Antibody recognition of a mycobacterial polyketide cyclase

The surface that this antibody Fv covered on a polyketide cyclase from Mycobacteriaceae was made of strands and loops, with hydrophobic side chains lying among charged ones and stretches of accessible backbone. All structures here were generated by computation, and all binding effects were predicted from them rather than measured.

Target sequence: MRLTTAFFANRAEVVDDMLNVQGGFWVSTTVDPDAEFFMCDAVVLCECVPEDIGREYTLVIDGEGPTGLRLPAISHTFTVSGPSQFMCLPATALPIERGGGFHRYRFRIDGQHELVDVRLAVRLSFS

Starting antibody: VH: QVQLVQSGAEVKKPGASVKVSCKASGYTFTLYDIHWVRQAPGQGLEWMGYIYPATGGTKYNEKFKGKATMTSDTSASTAYMELSSLRSDDTAVYYCARQGLITYAFGYWGQGTTVTVSS VL: DIVMTQSPSTLSASVGDRVTITCKASQSIDDELAWYQQKPGKAPKLLISDASKLQSGVPSRFSGSGSGTEFTLTISSLQPDDFATYFCQQDFTLSYTFGQGTKLEIK

Modelled complex:
């Protein structure tokens, strides 16, 4: 199994084996100055081989803030049902480093070496 | 300063249960997992699982599924681990721990809670 | 699960000695390895993360090296305070595992 794509969206869902996305592929988000996380829909695509079908895997999303702070990891366990798999993680809270700045979020399958980086500029909204 | 302060030692009979607490201070409690680690007398360290207080989500080491139950009270900044159907081989020191600032390794530890199971 | 194997199980040494403890992983864990020190009756203390990253307040005589499956902890000149048990741990997976420990004793 191999992760190929990951991104943040305003809303994402899989309908009839196709991905519908509103406001995807964020490069930035805006939060209150005292925010500890932001809300998103997260989208992930995996390329699977026949041997993956019926097997359970854990997606891990972790992050690094602009100062090198290691943000807590978020995990999601899933079972593979086909040769390609869209995963939509709705209403996901992802941690940030206080004060905003450039963040790096890393998507990976637990126990595997390959990862997909999603970089995000976190901006502060002052009144 | 980050601190994890655990409840006191417990002596229990086989078949009983015990609930160990871990009170956190010096950081935003909901941001970080609380991990539980077991150390049987004269033995090494064994990871038991974690709880993510923001959601109550847990992950358990398969060895401890059905034995351990991890919960938290966000208003009290306290994590709990309950051990059920105690046996003599559950005698151990139980630690709570949290990741460090720049690492997922455990930079912060509670002082440990000794649980003794004897007839 | 990733099995972590430490050697030796017990090491006897004198103050001033250079000592090396080895940890082997059953599969590659890149550099996702930590070292802990534990004294009797105390919680473990994190010394090194990411195989070689020395933690704040840890004396510079401690160092770590390795990647993949083989890792070492080195104390360049042993001090009286260093007699303790040492554990390695992988944090490559969410199913964390520790080595069985190495007891460092005064000779």
């Amino acid at each position: 199994m191999r992760l190929t794509t990951a991104f943040f969206a305003n809303r994402a869902e899989v309908v009839d084996d196709m991905l519908n996305v509103q406001g995807g592929f964020w490069v930035s988000t805006t939060v209150d100055p005292d925010a500890e996380f932001f809300m998103c829909d997260a989208v992930v695509l995996c390329e699977c081989v026949p041997e993956d079908i019926g097997r359970e895997y854990t997606l891990v999303i972790d992050g690094e803030g602009p100062t090198g702070l290691r943000l807590p990891a978020i995990s999601h366990t899933f079972t593979v049902s086909g040769p390609s798999q869209f995963m939509c993680l709705p209403a996901t809270a992802l941690p940030i480093e206080r004060g905003g700045g450039f963040h790096r979020y890393r998507f990976r399958i637990d126990g595997q070496h390959e990862l997909v980086d999603v970089r995000l500029a976190v901006r502060l909204s002052f009144s | 300063q980050v601190q994890l302060v655990q409840s006191g030692a417990e002596v229990k009979k086989p078949g009983a249960s015990v609930k160990v607490s871990c009170k956190a201070s010096g950081y935003t409690f909901t941001l970080y997992d609380i991990h539980w680690v077991r150390q049987a007398p004269g033995q090494g360290l064994e990871w038991m699982g974690y709880i993510y207080p923001a959601t109550g989500g847990t992950k358990y080491n398969e060895k401890f599924k059905g034995k351990a139950t991890m919960t938290s009270d966000t208003s009290a900044s306290t994590a709990y681990m309950e051990l059920s159907s105690l046996r003599s081989d559950d005698t151990a020191v139980y630690y709570c721990a949290r990741q460090g600032l720049i690492t997922y390794a455990f930079g912060y530890w509670g002082q440990g809670t000794t649980v003794t199971v004897s007839s | 699960d990733i099995v972590m194997t430490q050697s030796p199980s017990t090491l006897s040494a004198s103050v001033g000695d250079r000592v090396t403890i080895t940890c082997k992983a059953s599969q590659s864990i890149d550099d996702e390895l930590a070292w802990y020190q534990q004294k009797p009756g105390k919680a473990p203390k994190l010394l090194i993360s990411d195989a070689s990253k020395l933690q704040s307040g840890v004396p510079s005589r401690f160092s770590g090296s390795g990647s993949g499956t083989e890792f070492t902890l080195t104390i360049s000149s042993l001090q009286p305070d260093d007699f303790a048990t040492y554990f390695c741990q992988q944090d490559f997976t969410l199913s964390y595992t520790f080595g069985q420990g190495t007891k460092l004793e005064i000779k």

Numbering runs sequentially along each chain. Antibody residues are marked heavy-chain or light-chain, and the others belong to the target. Each variant was compared with the parent sequence, the best design at that point.

The predicted binding outcome for heavy-chain Y32W was a large loss. The tyrosine, in CDR-H1, had rested against target P72, a common pairing of aromatic ring and proline. The variant could not be placed reliably, so its contacts offered no explanation.

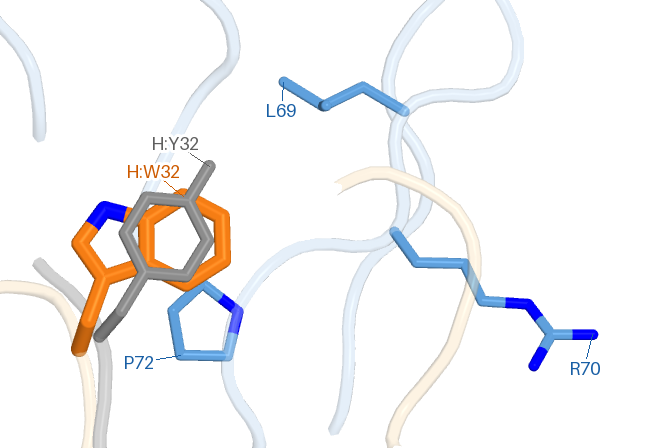
Heavy-chain Y32W near target L69, R70 and P72, with the old side chain gray, the new one orange and target residues blue. In every panel, a dashed line is a polar contact in that particular model; the text follows the consensus of the predictions, so the two can differ.

Predicted binding after heavy-chain Y104D was far worse than that of the parent sequence. This CDR-H3 tyrosine had lain against D62, R70 and L71 and hydrogen-bonded to the L71 backbone. No dependable structure emerged, but a short aspartate probably could not cover the same surface.

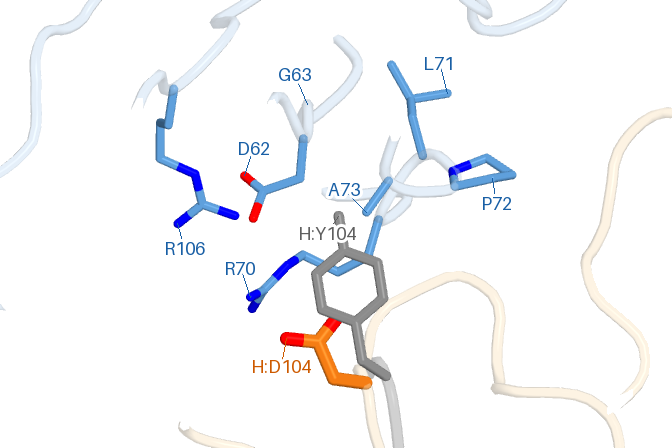
Heavy-chain Y104D, laid onto the earlier design's pose, near target D62, R70 and L71.

Heavy-chain I102Y seemed favorable to modelled binding and was carried forward. The CDR-H3 isoleucine had only grazed G68 and R70, whereas tyrosine settled against G68 and L69. Glycine leaves its backbone exposed, which may have suited a flat ring.

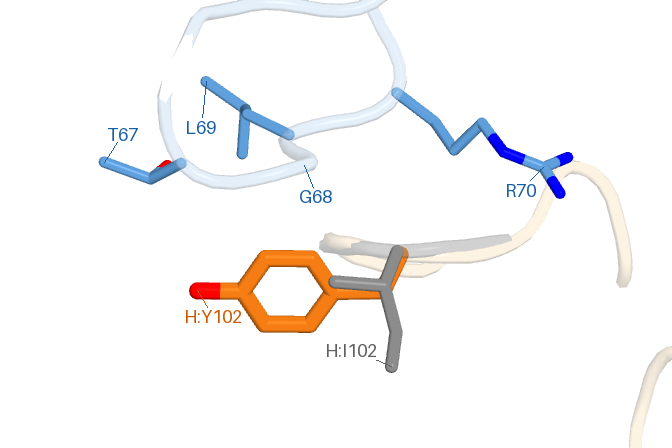
Heavy-chain I102Y beside target G68, L69 and R70.

With heavy-chain L31M, expected affinity held steady. Both side chains leaned on E36 from CDR-H1, so one hydrophobic residue apparently did the work of the other. Leucine was retained.

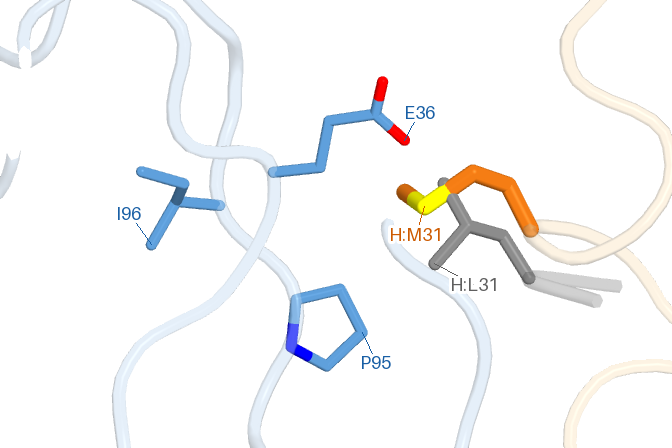
Heavy-chain L31M near target E36, P95 and I96.

For light-chain F92L, the computed outcome was a large loss. The CDR-L3 phenylalanine had covered G111 and H113, and the variant's position on the target was uncertain. This loop may have needed the broad face of an aromatic ring more than hydrophobicity alone.

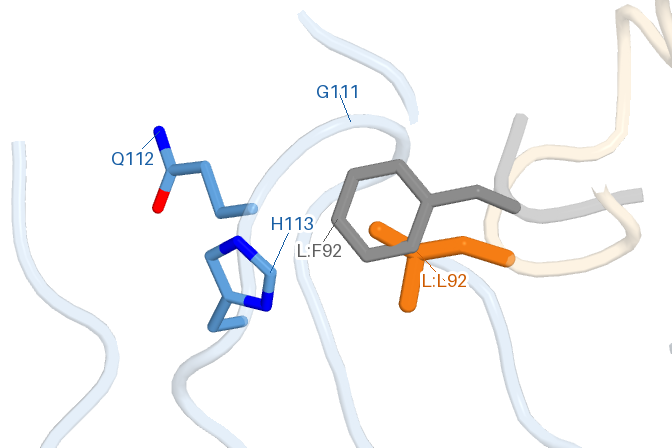
Light-chain F92L beside target G111, Q112 and H113.

After heavy-chain T30F, predicted binding was far better, and the variant became the parent sequence. Threonine had made no lasting contact from this CDR-H1 position, but phenylalanine reached target F37. The meeting of two aromatic side chains probably extended the buried nonpolar surface.

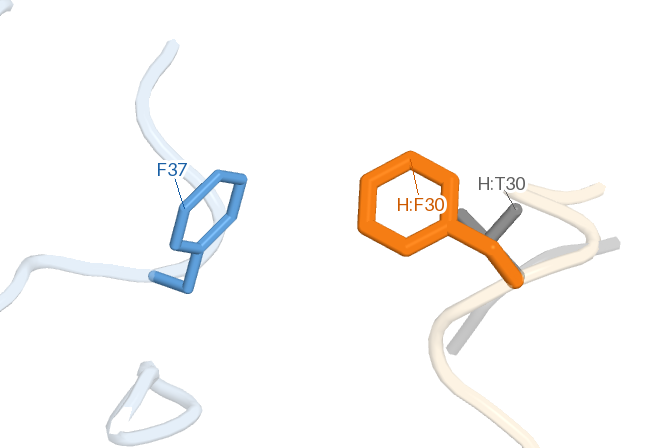
Heavy-chain T30F beside target F37.

Heavy-chain Y32L/light-chain Q27T appeared strongly unfavorable to predicted binding. Leucine still met P72, while the CDR-L1 edit removed only a glancing contact with G111. The missing tyrosine ring was a plausible cause, but the edits were not separated, and the contacts did not explain so large a loss.

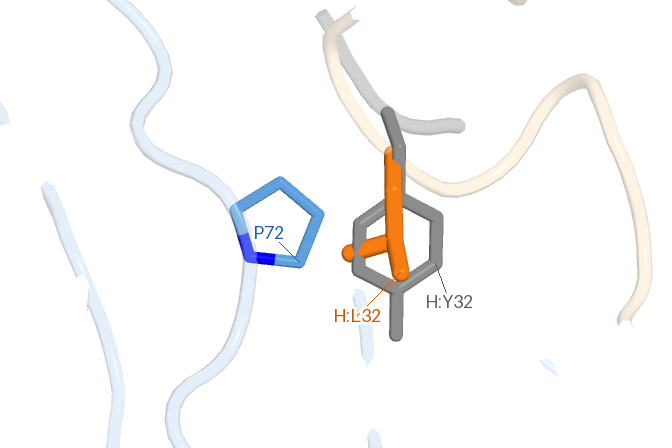
Heavy-chain Y32L beside target P72.

When light-chain D30S was introduced, computed affinity stayed about level, and the edit was not kept. The CDR-L1 aspartate had pressed against H113 and hydrogen-bonded to it, whereas serine scarcely reached it. A new hydrogen bond from the backbone of light-chain S28 to H113 may have compensated.

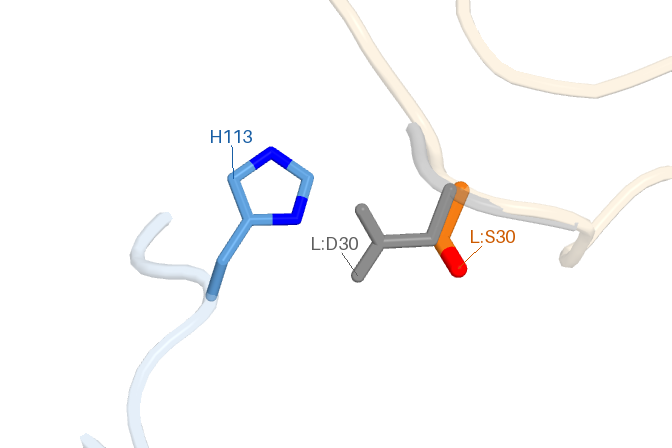
Light-chain D30S beside target H113.

The predicted outcome for heavy-chain L101T/light-chain S28G was a wash, leaving the parent sequence unchanged. Threonine gave up the leucine's contact with L69 but preserved the hydrogen bond between the CDR-H3 backbone and that of R70. This bond, which needs no particular side chain, may have been the position's main contribution. Light-chain residue 28 merely brushed H113 in either form.

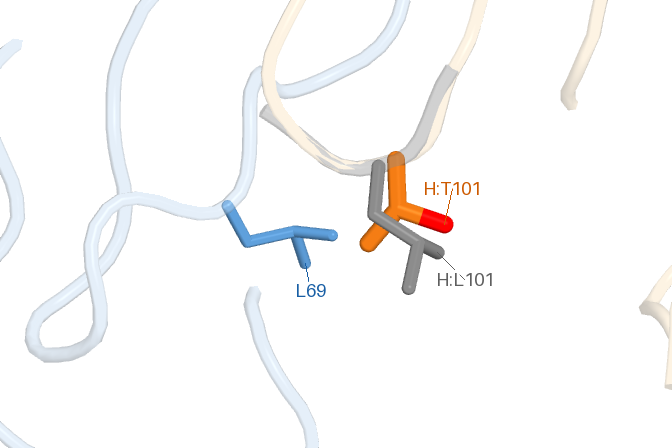
Heavy-chain L101T beside target L69.

Modelled binding after heavy-chain L31F/Y104T was far worse than that of the parent sequence. Phenylalanine kept the leucine's contacts with E36 and F37 and added P95. Threonine touched only R70, losing the tyrosine's packing against D62 and L71 and its hydrogen bonds to the G63 and L71 backbone. Elsewhere, heavy-chain F30 left F37, and light-chain D50 lost its salt bridge to R70. Removing the tyrosine probably mattered, although the new phenylalanine may also have displaced its neighbor.

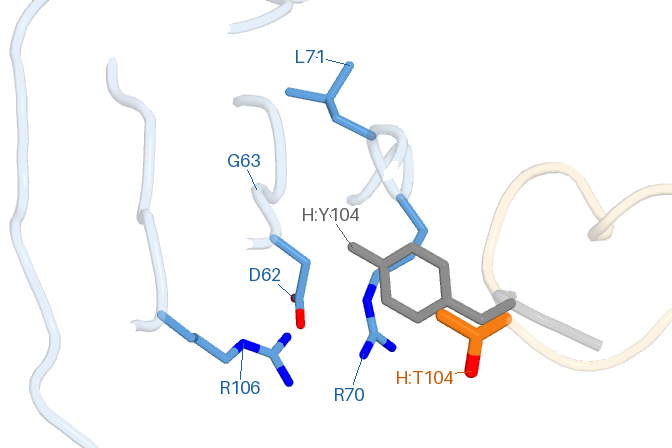
Heavy-chain Y104T near target D62, G63, R70 and L71.

Light-chain D30Y/F92Q seemed unfavorable to computed binding. Tyrosine lay against H113 without the aspartate's hydrogen bond. Glutamine only skimmed R108 and D110, where phenylalanine had covered G111, Q112 and H113 and hydrogen-bonded through its backbone to R108. The result again suggested a need for the CDR-L3 ring, though either edit could have contributed.

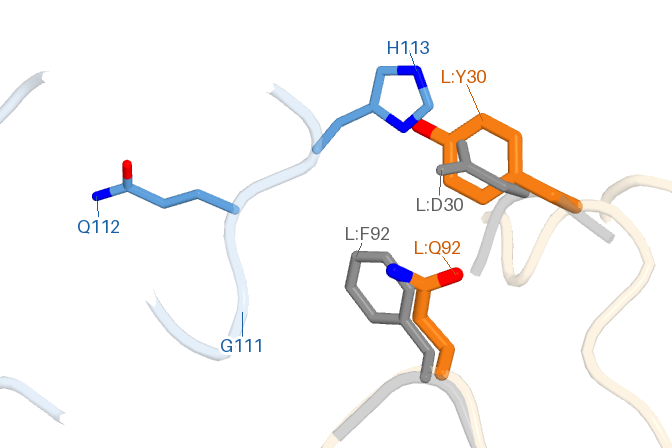
Light-chain D30Y/F92Q beside target G111, Q112 and H113.

With heavy-chain Y32R, predicted affinity fell. Arginine maintained contact with P72 and hydrogen-bonded to the R70 backbone, and heavy-chain Y52 came against I74. However, heavy-chain Q99 lost its own bond to the R70 backbone. One hydrogen bond had thus replaced another, and a flexible, charged side chain was perhaps a poorer partner for proline.

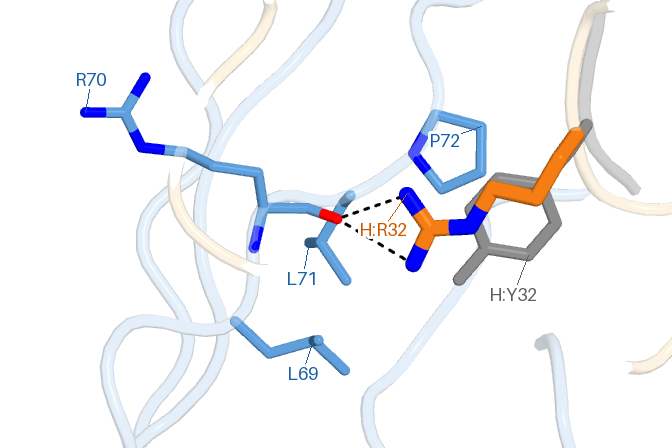
Heavy-chain Y32R near target R70, L71 and P72.

The computed outcome for heavy-chain Y32W, now made in the updated parent sequence, was a loss. Tryptophan rested on P72, but heavy-chain Y104 lost its hydrogen bond to the G63 backbone. Since leucine, arginine and tryptophan all reached the proline in poorer variants, the particular shape of tyrosine seemed to matter beyond simple contact.

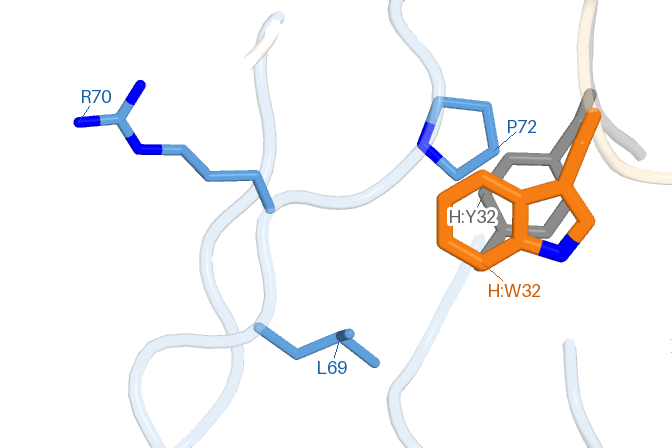
Heavy-chain Y32W near target L69, R70 and P72.

Expected binding after light-chain D50N was on par with that of the parent sequence, which kept its aspartate. The CDR-L2 salt bridge to R70 dwindled to a faint contact. Such ion pairs can contribute little on balance, because their attraction is offset by the cost of shedding water.

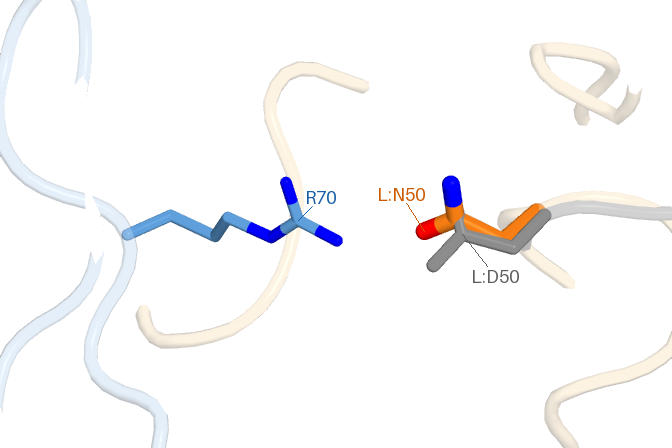
Light-chain D50N beside target R70.

Heavy-chain Y104D/light-chain L94R appeared unfavorable to predicted binding. Aspartate formed salt bridges with R70 and R106, but sat near the like charge of D62 and lacked the tyrosine's packing and bonds to the target backbone. In CDR-L3, arginine preserved the leucine's contacts with V60 and D110, including the backbone hydrogen bond, and added a bond to S75. Heavy-chain K59 gained a salt bridge to D110, while light-chain D50 lost its bridge to R70. The added charge pairs apparently could not replace the ring, although the two edits' shares remained unresolved.

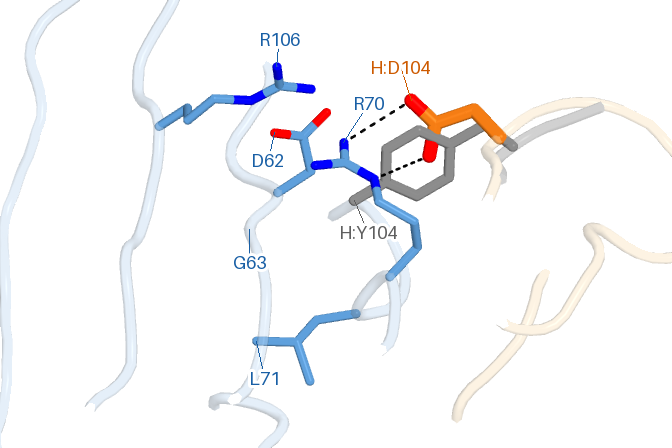
Heavy-chain Y104D near target D62, R70 and R106.

With light-chain S28Q, modelled affinity held steady, and the edit was set aside. Both residues made only marginal contact with H113, so the longer side chain seemed to find nothing further to engage from CDR-L1.

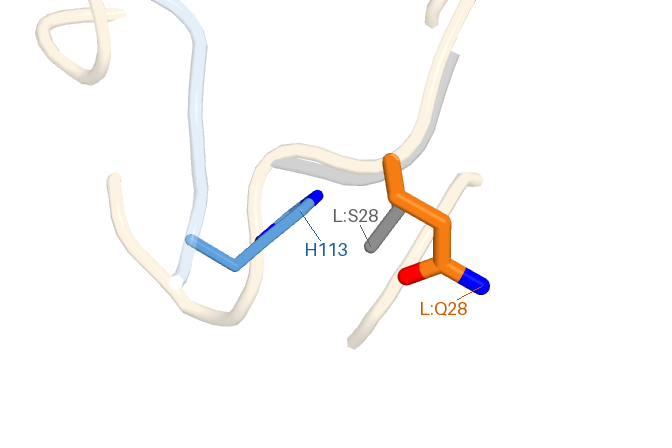
Light-chain S28Q near target H113.

The predicted outcome for heavy-chain D33M/Y52Q was a gain, and both edits were kept. Neither original residue had made a stable contact in the parent sequence. Methionine in CDR-H1 now lay on the nonpolar A73 and I74, while glutamine in CDR-H2 met S75 and hydrogen-bonded to its side chain and backbone. Heavy-chain K59 also gained a salt bridge to D110, against which light-chain L94 no longer packed. Each new side chain suited its surroundings, but neither could be credited alone.

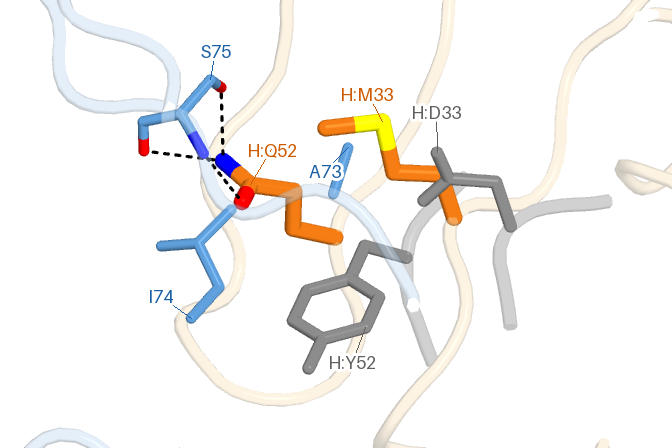
Heavy-chain D33M/Y52Q beside target A73, I74 and S75.

The best design overall carried heavy-chain T30F/D33M/Y52Q/I102Y and an unchanged light chain. Its interface was modelled with confidence, and its predicted binding was far better than that of the starting antibody.

Final antibody: VH: QVQLVQSGAEVKKPGASVKVSCKASGYTFFLYMIHWVRQAPGQGLEWMGYIQPATGGTKYNEKFKGKATMTSDTSASTAYMELSSLRSDDTAVYYCARQGLYTYAFGYWGQGTTVTVSS VL: DIVMTQSPSTLSASVGDRVTITCKASQSIDDELAWYQQKPGKAPKLLISDASKLQSGVPSRFSGSGSGTEFTLTISSLQPDDFATYFCQQDFTLSYTFGQGTKLEIK

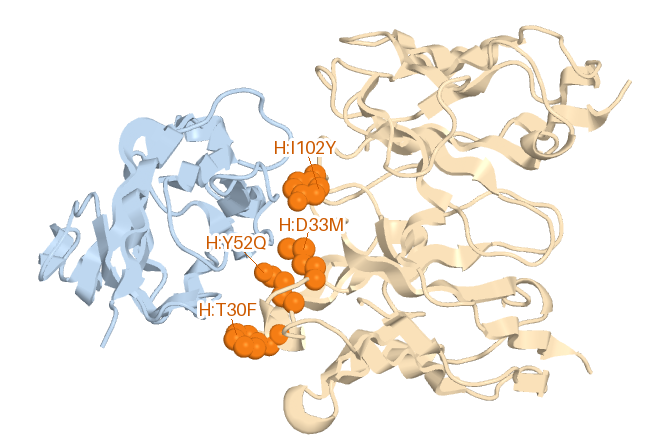
The whole final complex, with the target pale blue, the antibody pale orange and side chains that differ from the start as orange spheres.

The predictions favored a binder that laid aromatic rings across this target: heavy-chain F30 on F37, heavy-chain Y32 on P72, heavy-chain Y102 on G68 and L69, heavy-chain Y104 on D62, R70 and L71, and light-chain F92 on G111 and H113. Hydrogen bonds from CDR-H3 to the target backbone accompanied this packing. Along A73 to S75, they favored a hydrophobic side chain at heavy-chain 33 together with a neutral hydrogen-bonding one at heavy-chain 52.

Modest edits at heavy-chain 31 and 101 and light-chain 28, 30 and 50 made little predicted difference. The changes to avoid were replacements of heavy-chain Y32, heavy-chain Y104 or light-chain F92. Every variant lacking one of them was predicted to bind worse, even when it offered a larger ring or new salt bridges.